The target was tRNA 2-thiouridine synthesizing protein A from Actinomycetes.

Target sequence: MSSDPVVIDGGDRSCVRLLLELRGRIADLAPGTVVHLVAADPAAPIDLPAWCHLTGHDYLGPVDGAAAPTYALRVAADARPTSAESPWRPR

Starting antibody Fv, with heavy (H:) and light (L:) chains each numbered sequentially: VH: QITLKESGPTLVKPTQTLTLTCTVSGFSLTSYSVNWIRQPPGKALEWLGVIYINDDKEYNAAFMSRLTITKDNSKNQVVLTMNNMDPVDTATYYCARGRGTGGPDTFAYWGQGTLVTVSS VL: DIQMTQSPSSLSASVGDRVTITCKASQDILIFLAWYQQKPGKAPKLLIYDATNRETGVPDRFSGSGYGTDFTFTISSLQPEDIATYFCQQDLSDPVTFGQGTKLEIK

All structures and binding outcomes described here were predicted by computation, and none was measured in an assay.

Following H:S33K, the complex showed impaired predicted binding relative to the starting design. H:Ser33, in CDR-H1, had hydrogen-bonded to target Asp12 through both its side chain and its backbone, whereas the lysine variant could not be placed reliably on the target. Lysine complements aspartate in charge, but it was probably too long for a site suited to a small hydroxyl group. The starting design remained the current lead.

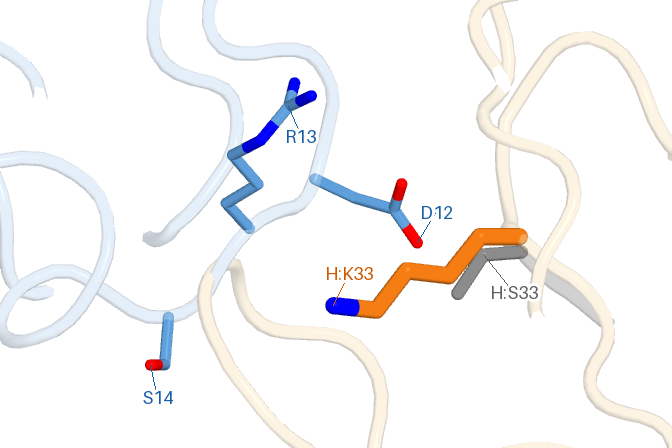
H:S33K is overlaid on the earlier pose near target Asp12, Arg13 and Ser14, with the old side chain gray, the new one orange and target residues blue. Each close-up shows one of several predicted models, with close polar atoms joined by dashes; the discussion ignores those that don't recur across predictions.

Given L:D94S, the binder was predicted to bind the target worse. L:Asp94, in CDR-L3, had formed a salt bridge with target Arg17, and no well-defined complex emerged with serine. A neutral hydroxyl presumably could not replace the carboxylate as a partner for arginine, and the aspartate was kept.

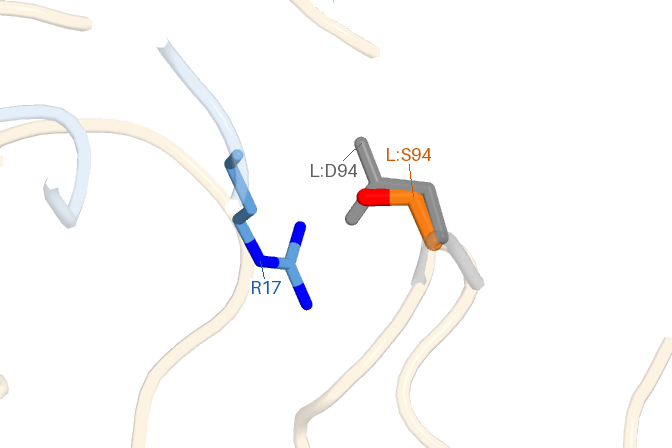
L:D94S is overlaid on the earlier pose beside target Arg17.

H:P104S likely made the design a tighter binder than the current lead. H:Pro104, in CDR-H3, had only grazed target Ser14, and serine made no persistent contact of its own. However, the neighboring H:Gly103 gained a backbone-to-backbone hydrogen bond with target Asp12, suggesting that removing the proline ring let the loop settle differently. This variant became the current lead.

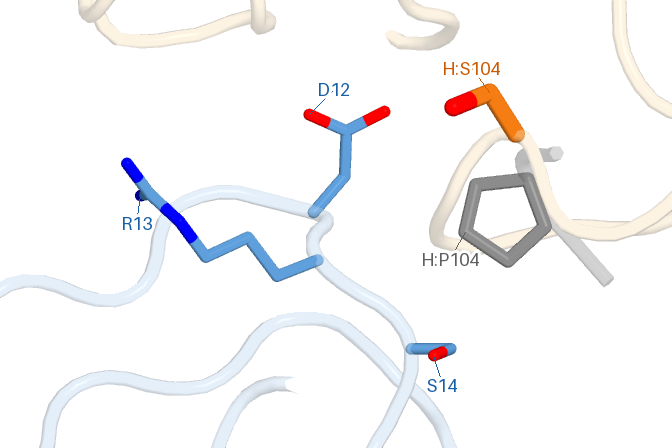
H:P104S is shown with target Asp12, Arg13 and Ser14.

H:N54S was likely a large setback. In CDR-H2, H:Asn54 had hydrogen-bonded to both the backbone and side chain of target Asp9 while resting against Asp9 and Gly11. The serine variant had no dependable binding mode and was dropped. An amide can donate and accept hydrogen bonds through separate atoms, an arrangement the shorter serine probably could not reproduce.

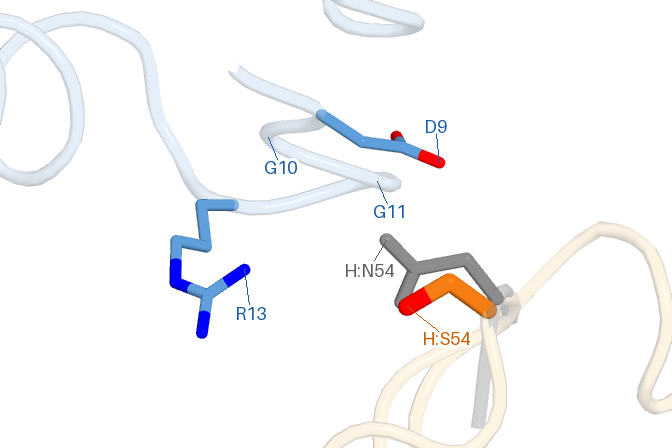
H:N54S is overlaid on the earlier pose near target Asp9, Gly10, Gly11 and Arg13.

The L:L30I variant was expected to bind about as tightly as the current lead. L:Leu30, in CDR-L1, had brushed target Ser86 and Trp88, and isoleucine made similarly light contact with target Ser86 and Arg89. This loosely packed site appeared indifferent to how the aliphatic side chain was branched, and leucine was retained.

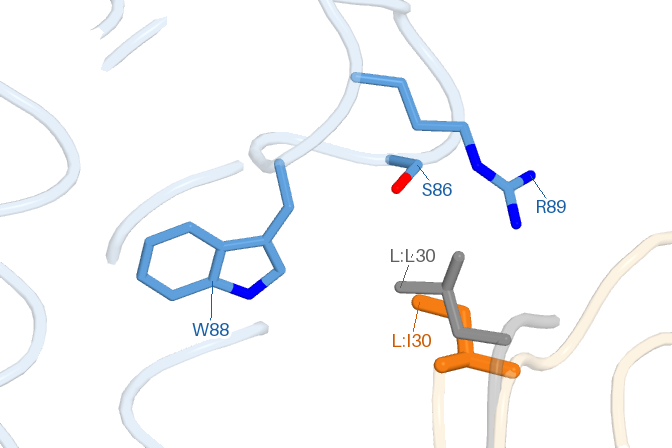
L:L30I is shown with target Ser86, Trp88 and Arg89.

With H:D105L and L:L30I in place, modelled binding was about the same as for the current lead. In CDR-H3, the salt bridge from H:Asp105 to target Arg17 gave way to leucine packing against the same arginine, while L:Ile30 lay against target Trp88. The new packing may have offset the lost charge pair. Neither mutation was carried forward from this variant.

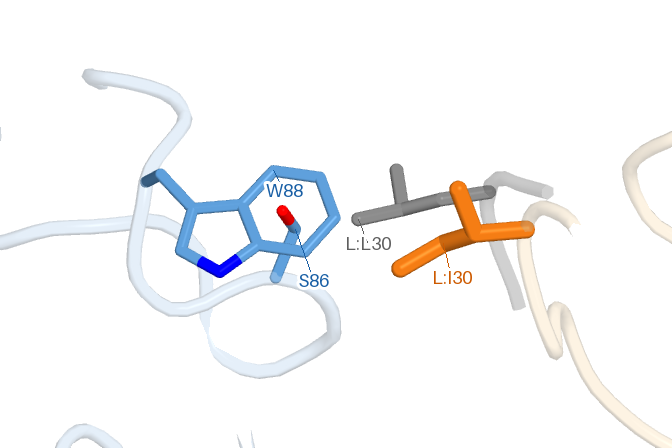
L:L30I, from the double variant, is shown with target Ser86 and Trp88.

Following H:S33H and L:D91Q, the complex showed severely impaired predicted binding. H:Ser33 had hydrogen-bonded to target Asp12, and the backbone of L:Asp91, in CDR-L3, to target Arg17. The variant's position on the target was uncertain, and it was discarded. Crowding by the histidine ring would fit the earlier lysine result, but the effects of the two mutations could not be separated.

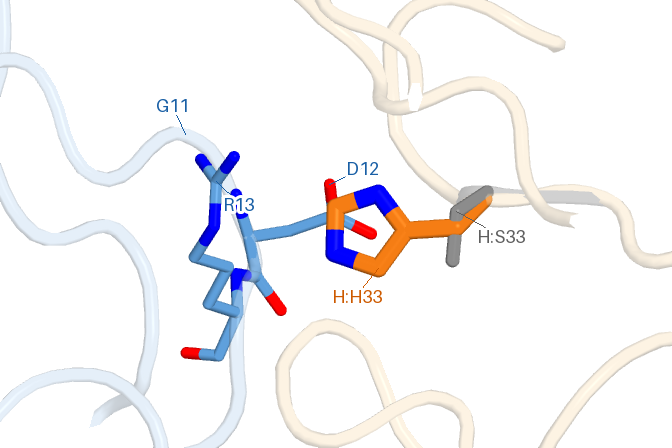
H:S33H is overlaid on the earlier pose near target Gly11, Asp12 and Arg13.

Given H:D105L alone, the binder was predicted to bind much as the current lead did. Leucine again packed against target Arg17 in place of the salt bridge, and H:Glu58, in CDR-H2, gained its own salt bridge to that arginine. Another carboxylate could apparently take over the charge pairing, which may explain the even trade. The current lead was unchanged.

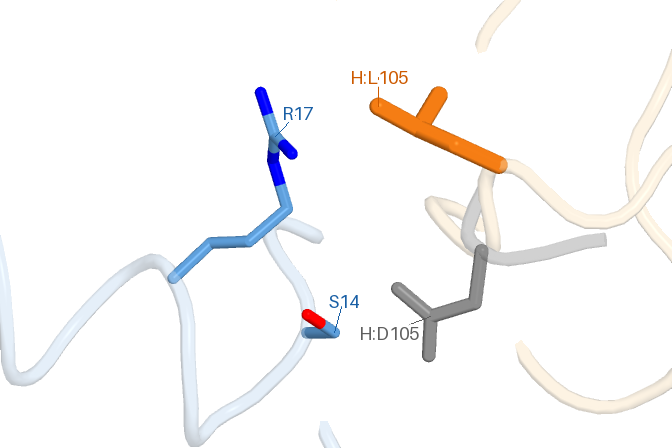
H:D105L is shown with target Ser14 and Arg17.

H:G103S likely produced a tighter binder. The backbone of H:Gly103 had hydrogen-bonded to that of target Asp12, yet serine kept no lasting contact with the target, so the contacts did not explain the gain. One possibility is that replacing a flexible glycine narrowed the range of CDR-H3 conformations. The variant, carrying H:G103S and H:P104S, became the current lead.

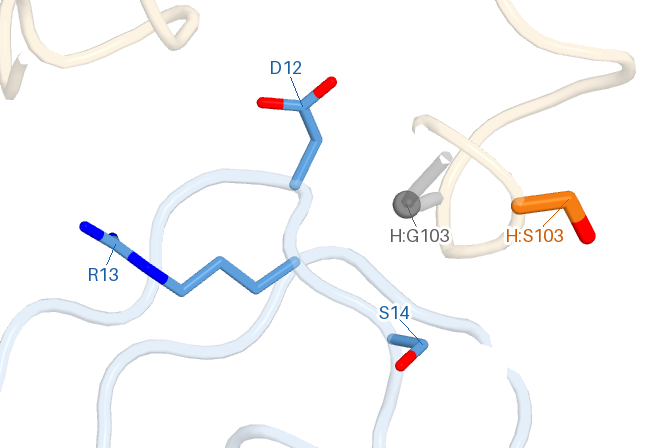
H:G103S is shown with target Asp12, Arg13 and Ser14.

H:S33R was likely a major setback. Where H:Ser33 had held target Asp12 through side-chain and backbone hydrogen bonds, arginine left the complex poorly defined, and it was not kept. Every larger residue tried here, alone or in a pair, had fared worse, suggesting that fit beside Asp12 mattered more than opposite charge.

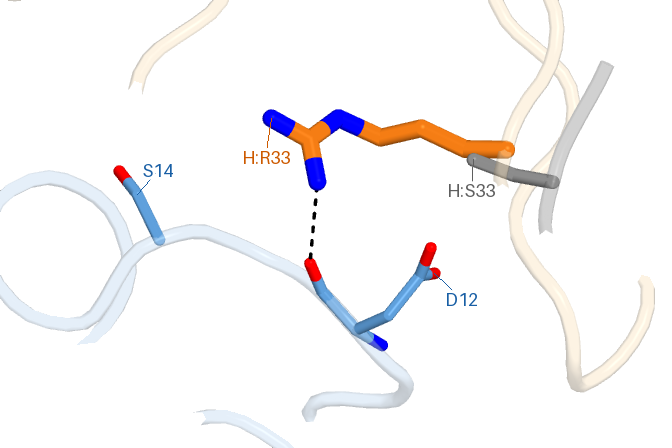
H:S33R is shown with target Asp12 and Ser14.

The L:L92E variant was expected to bind far more weakly than the current lead. L:Leu92, in CDR-L3, had packed against target Val16, and no reliable bound arrangement was found with glutamate. A carboxylate against valine would probably lose its water without gaining a polar partner, as well as forfeiting the hydrophobic contact. Leucine stayed.

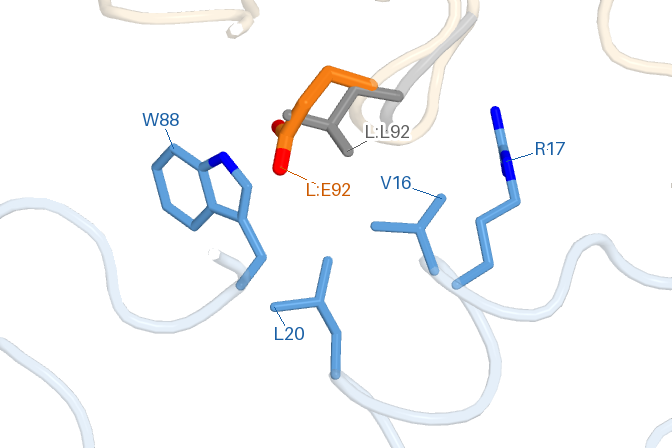
L:L92E is overlaid on the earlier pose near target Val16, Arg17, Leu20 and Trp88.

With L:D91P in place, computed binding was about the same as for the current lead. L:Asp91 had hydrogen-bonded to target Arg17 through its backbone, and proline preserved that bond. Proline still offers a backbone carbonyl, which probably explains why the acidic side chain was dispensable. The mutation was not adopted.

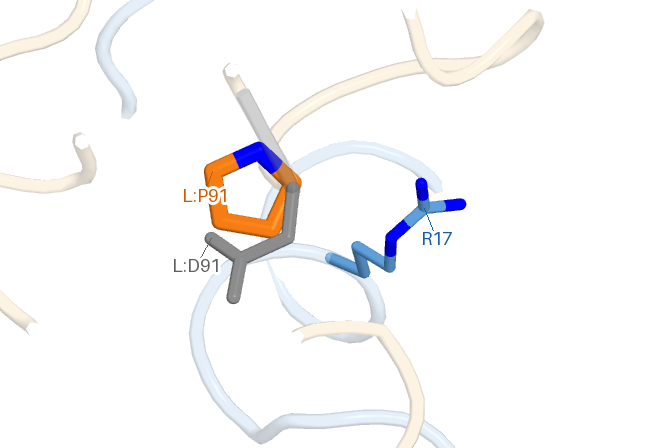
L:D91P is shown with target Arg17.

Following L:F32R and L:V96P, the complex showed impaired predicted binding. L:Phe32, in CDR-L1, had packed against target Val16, whereas arginine only skimmed target Ser14 and Val16. In CDR-L3, both L:Val96 and its proline replacement made marginal contact with target Arg17. Loss of aromatic packing on the valine was a plausible cause, although neither mutation was tested alone. Both were dropped.

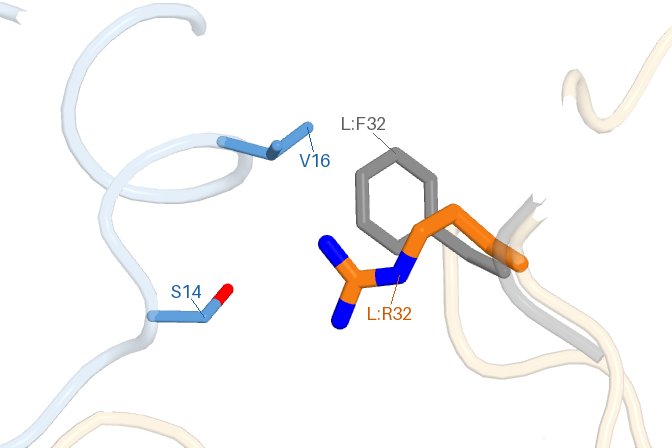
L:F32R is shown with target Ser14 and Val16.

Given H:Y52E, the binder was predicted to bind far worse. H:Tyr52, in CDR-H2, had lain against target Arg13, and the glutamate variant settled into no clear orientation. That arginine had been paired with H:Asp56 and H:Glu58 in the starting design, so another acid may have crowded like charges while removing a broad aromatic surface. Tyrosine was retained.

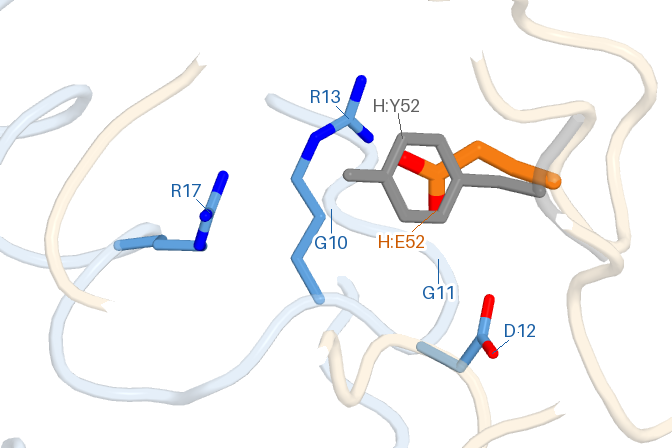
H:Y52E is overlaid on the earlier pose near target Gly10, Gly11, Asp12, Arg13 and Arg17.

H:S104P, which restored the original residue, likely made the design a tighter binder than the current lead. H:Ser104 had made only glancing contact with target Asp12 and Arg13, whereas proline packed against both. In the starting design, next to H:Gly103, proline had merely grazed target Ser14 and serine had been preferred. The better residue thus appeared to depend on its neighbor, perhaps because H:Ser103 changed how the loop presented the ring. This variant, differing from the start only by H:G103S, became the current lead.

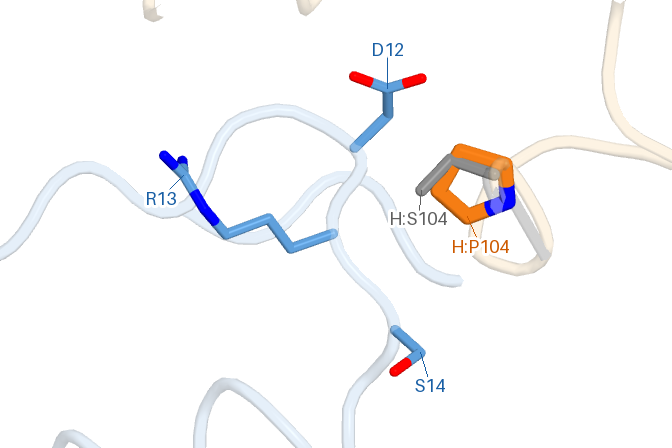
H:S104P is shown with target Asp12, Arg13 and Ser14.

Combining H:Y32G with H:P104R was likely a large setback. In CDR-H1, H:Tyr32 and the glycine replacing it both had only slight contact with target Asp12. H:Arg104 lost the proline's packing against target Asp12 and Arg13 and just reached Ser14. The backbone hydrogen bonds from L:Asp91 and L:Leu92 to target Arg17 also disappeared, suggesting a wider shift of the interface to which either mutation could have contributed. Neither was kept.

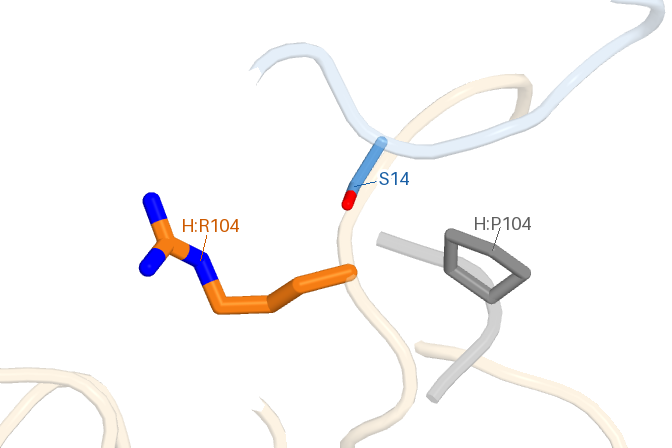
H:P104R is shown near target Ser14, with the earlier binder overlaid on the new pose.

The variant carrying H:E58D and L:D94W was expected to bind far more weakly than the current lead. H:Glu58 had formed a salt bridge with target Arg13, and L:Asp94 with target Arg17. The variant yielded no trustworthy complex and was set aside. The shorter acid may have fallen out of reach, and tryptophan removed a charge while adding bulk. The result agreed with that of L:D94S, but each mutation's share remained unknown.

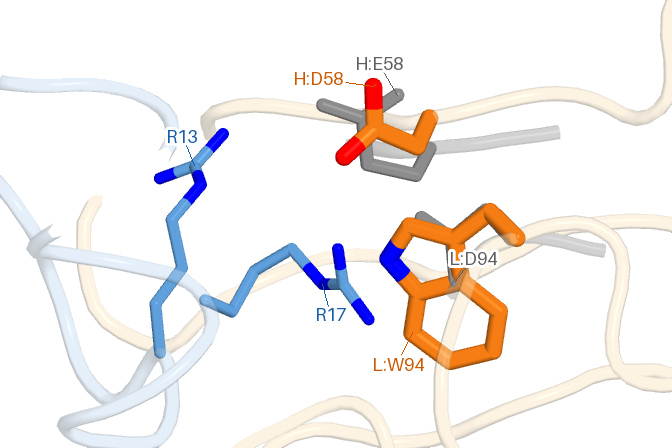
H:E58D and L:D94W are shown with target Arg13 and Arg17.

With H:T101P and H:D105L in place, predicted binding was stronger than for the current lead. In CDR-H3, H:Thr101 had packed against target Ala40 and Pro42, and proline kept only the Ala40 contact. H:Leu105 again exchanged a salt bridge for packing against target Arg17, with which H:Glu58 gained a salt bridge. Proline may have stiffened the loop in a useful shape. However, H:T101P was never tested alone, and H:D105L had been neutral in a different loop sequence, so the gain could be assigned only to the pair. Both were carried forward.

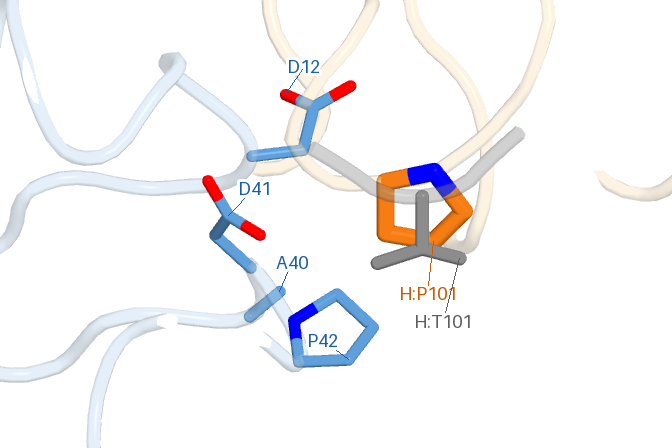
H:T101P is shown with target Asp12, Ala40, Asp41 and Pro42.

This last variant was the best overall. It carried H:T101P, H:G103S and H:D105L, all in CDR-H3, and was predicted to bind far better than the starting design, with a well-defined interface.

Final design: VH: QITLKESGPTLVKPTQTLTLTCTVSGFSLTSYSVNWIRQPPGKALEWLGVIYINDDKEYNAAFMSRLTITKDNSKNQVVLTMNNMDPVDTATYYCARGRGPGSPLTFAYWGQGTLVTVSS VL: DIQMTQSPSSLSASVGDRVTITCKASQDILIFLAWYQQKPGKAPKLLIYDATNRETGVPDRFSGSGYGTDFTFTISSLQPEDIATYFCQQDLSDPVTFGQGTKLEIK

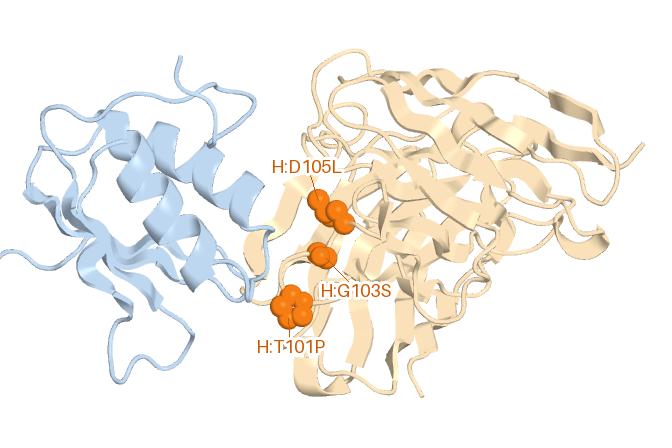
The final complex is shown with the target pale blue, the binder pale orange and the side chains that differ from the start as orange spheres.

Overall, the predictions favored close-fitting polar contacts along the target loop from Asp9 to Arg13: a small hydroxyl at H:Ser33 for Asp12, and an amide at H:Asn54 for Asp9. Backbone hydrogen bonds from H:Ile53 and H:Gly102 also held Asp12 in the final model. The target's arginines were best met by acids combined with packing surfaces, namely H:Tyr52, H:Asp56 and H:Glu58 for Arg13, and L:Asp94, H:Glu58 and H:Leu105 for Arg17. Target Val16 favored nonpolar cover from L:Phe32 and L:Leu92. L:Asp28 paired with target Arg89 but was never varied, while L:Leu30 tolerated isoleucine and L:Asp91 tolerated proline.

The predictions disfavored large or basic replacements for H:Ser33, shortening H:Asn54, removing the charge of L:Asp94, and putting charged residues in place of those packed against target Arg13 and Val16. The modelled gains came from CDR-H3, where H:Pro101, H:Ser103, H:Pro104 and H:Leu105 made the best combination tried, and where a residue's value could depend on the rest of the loop.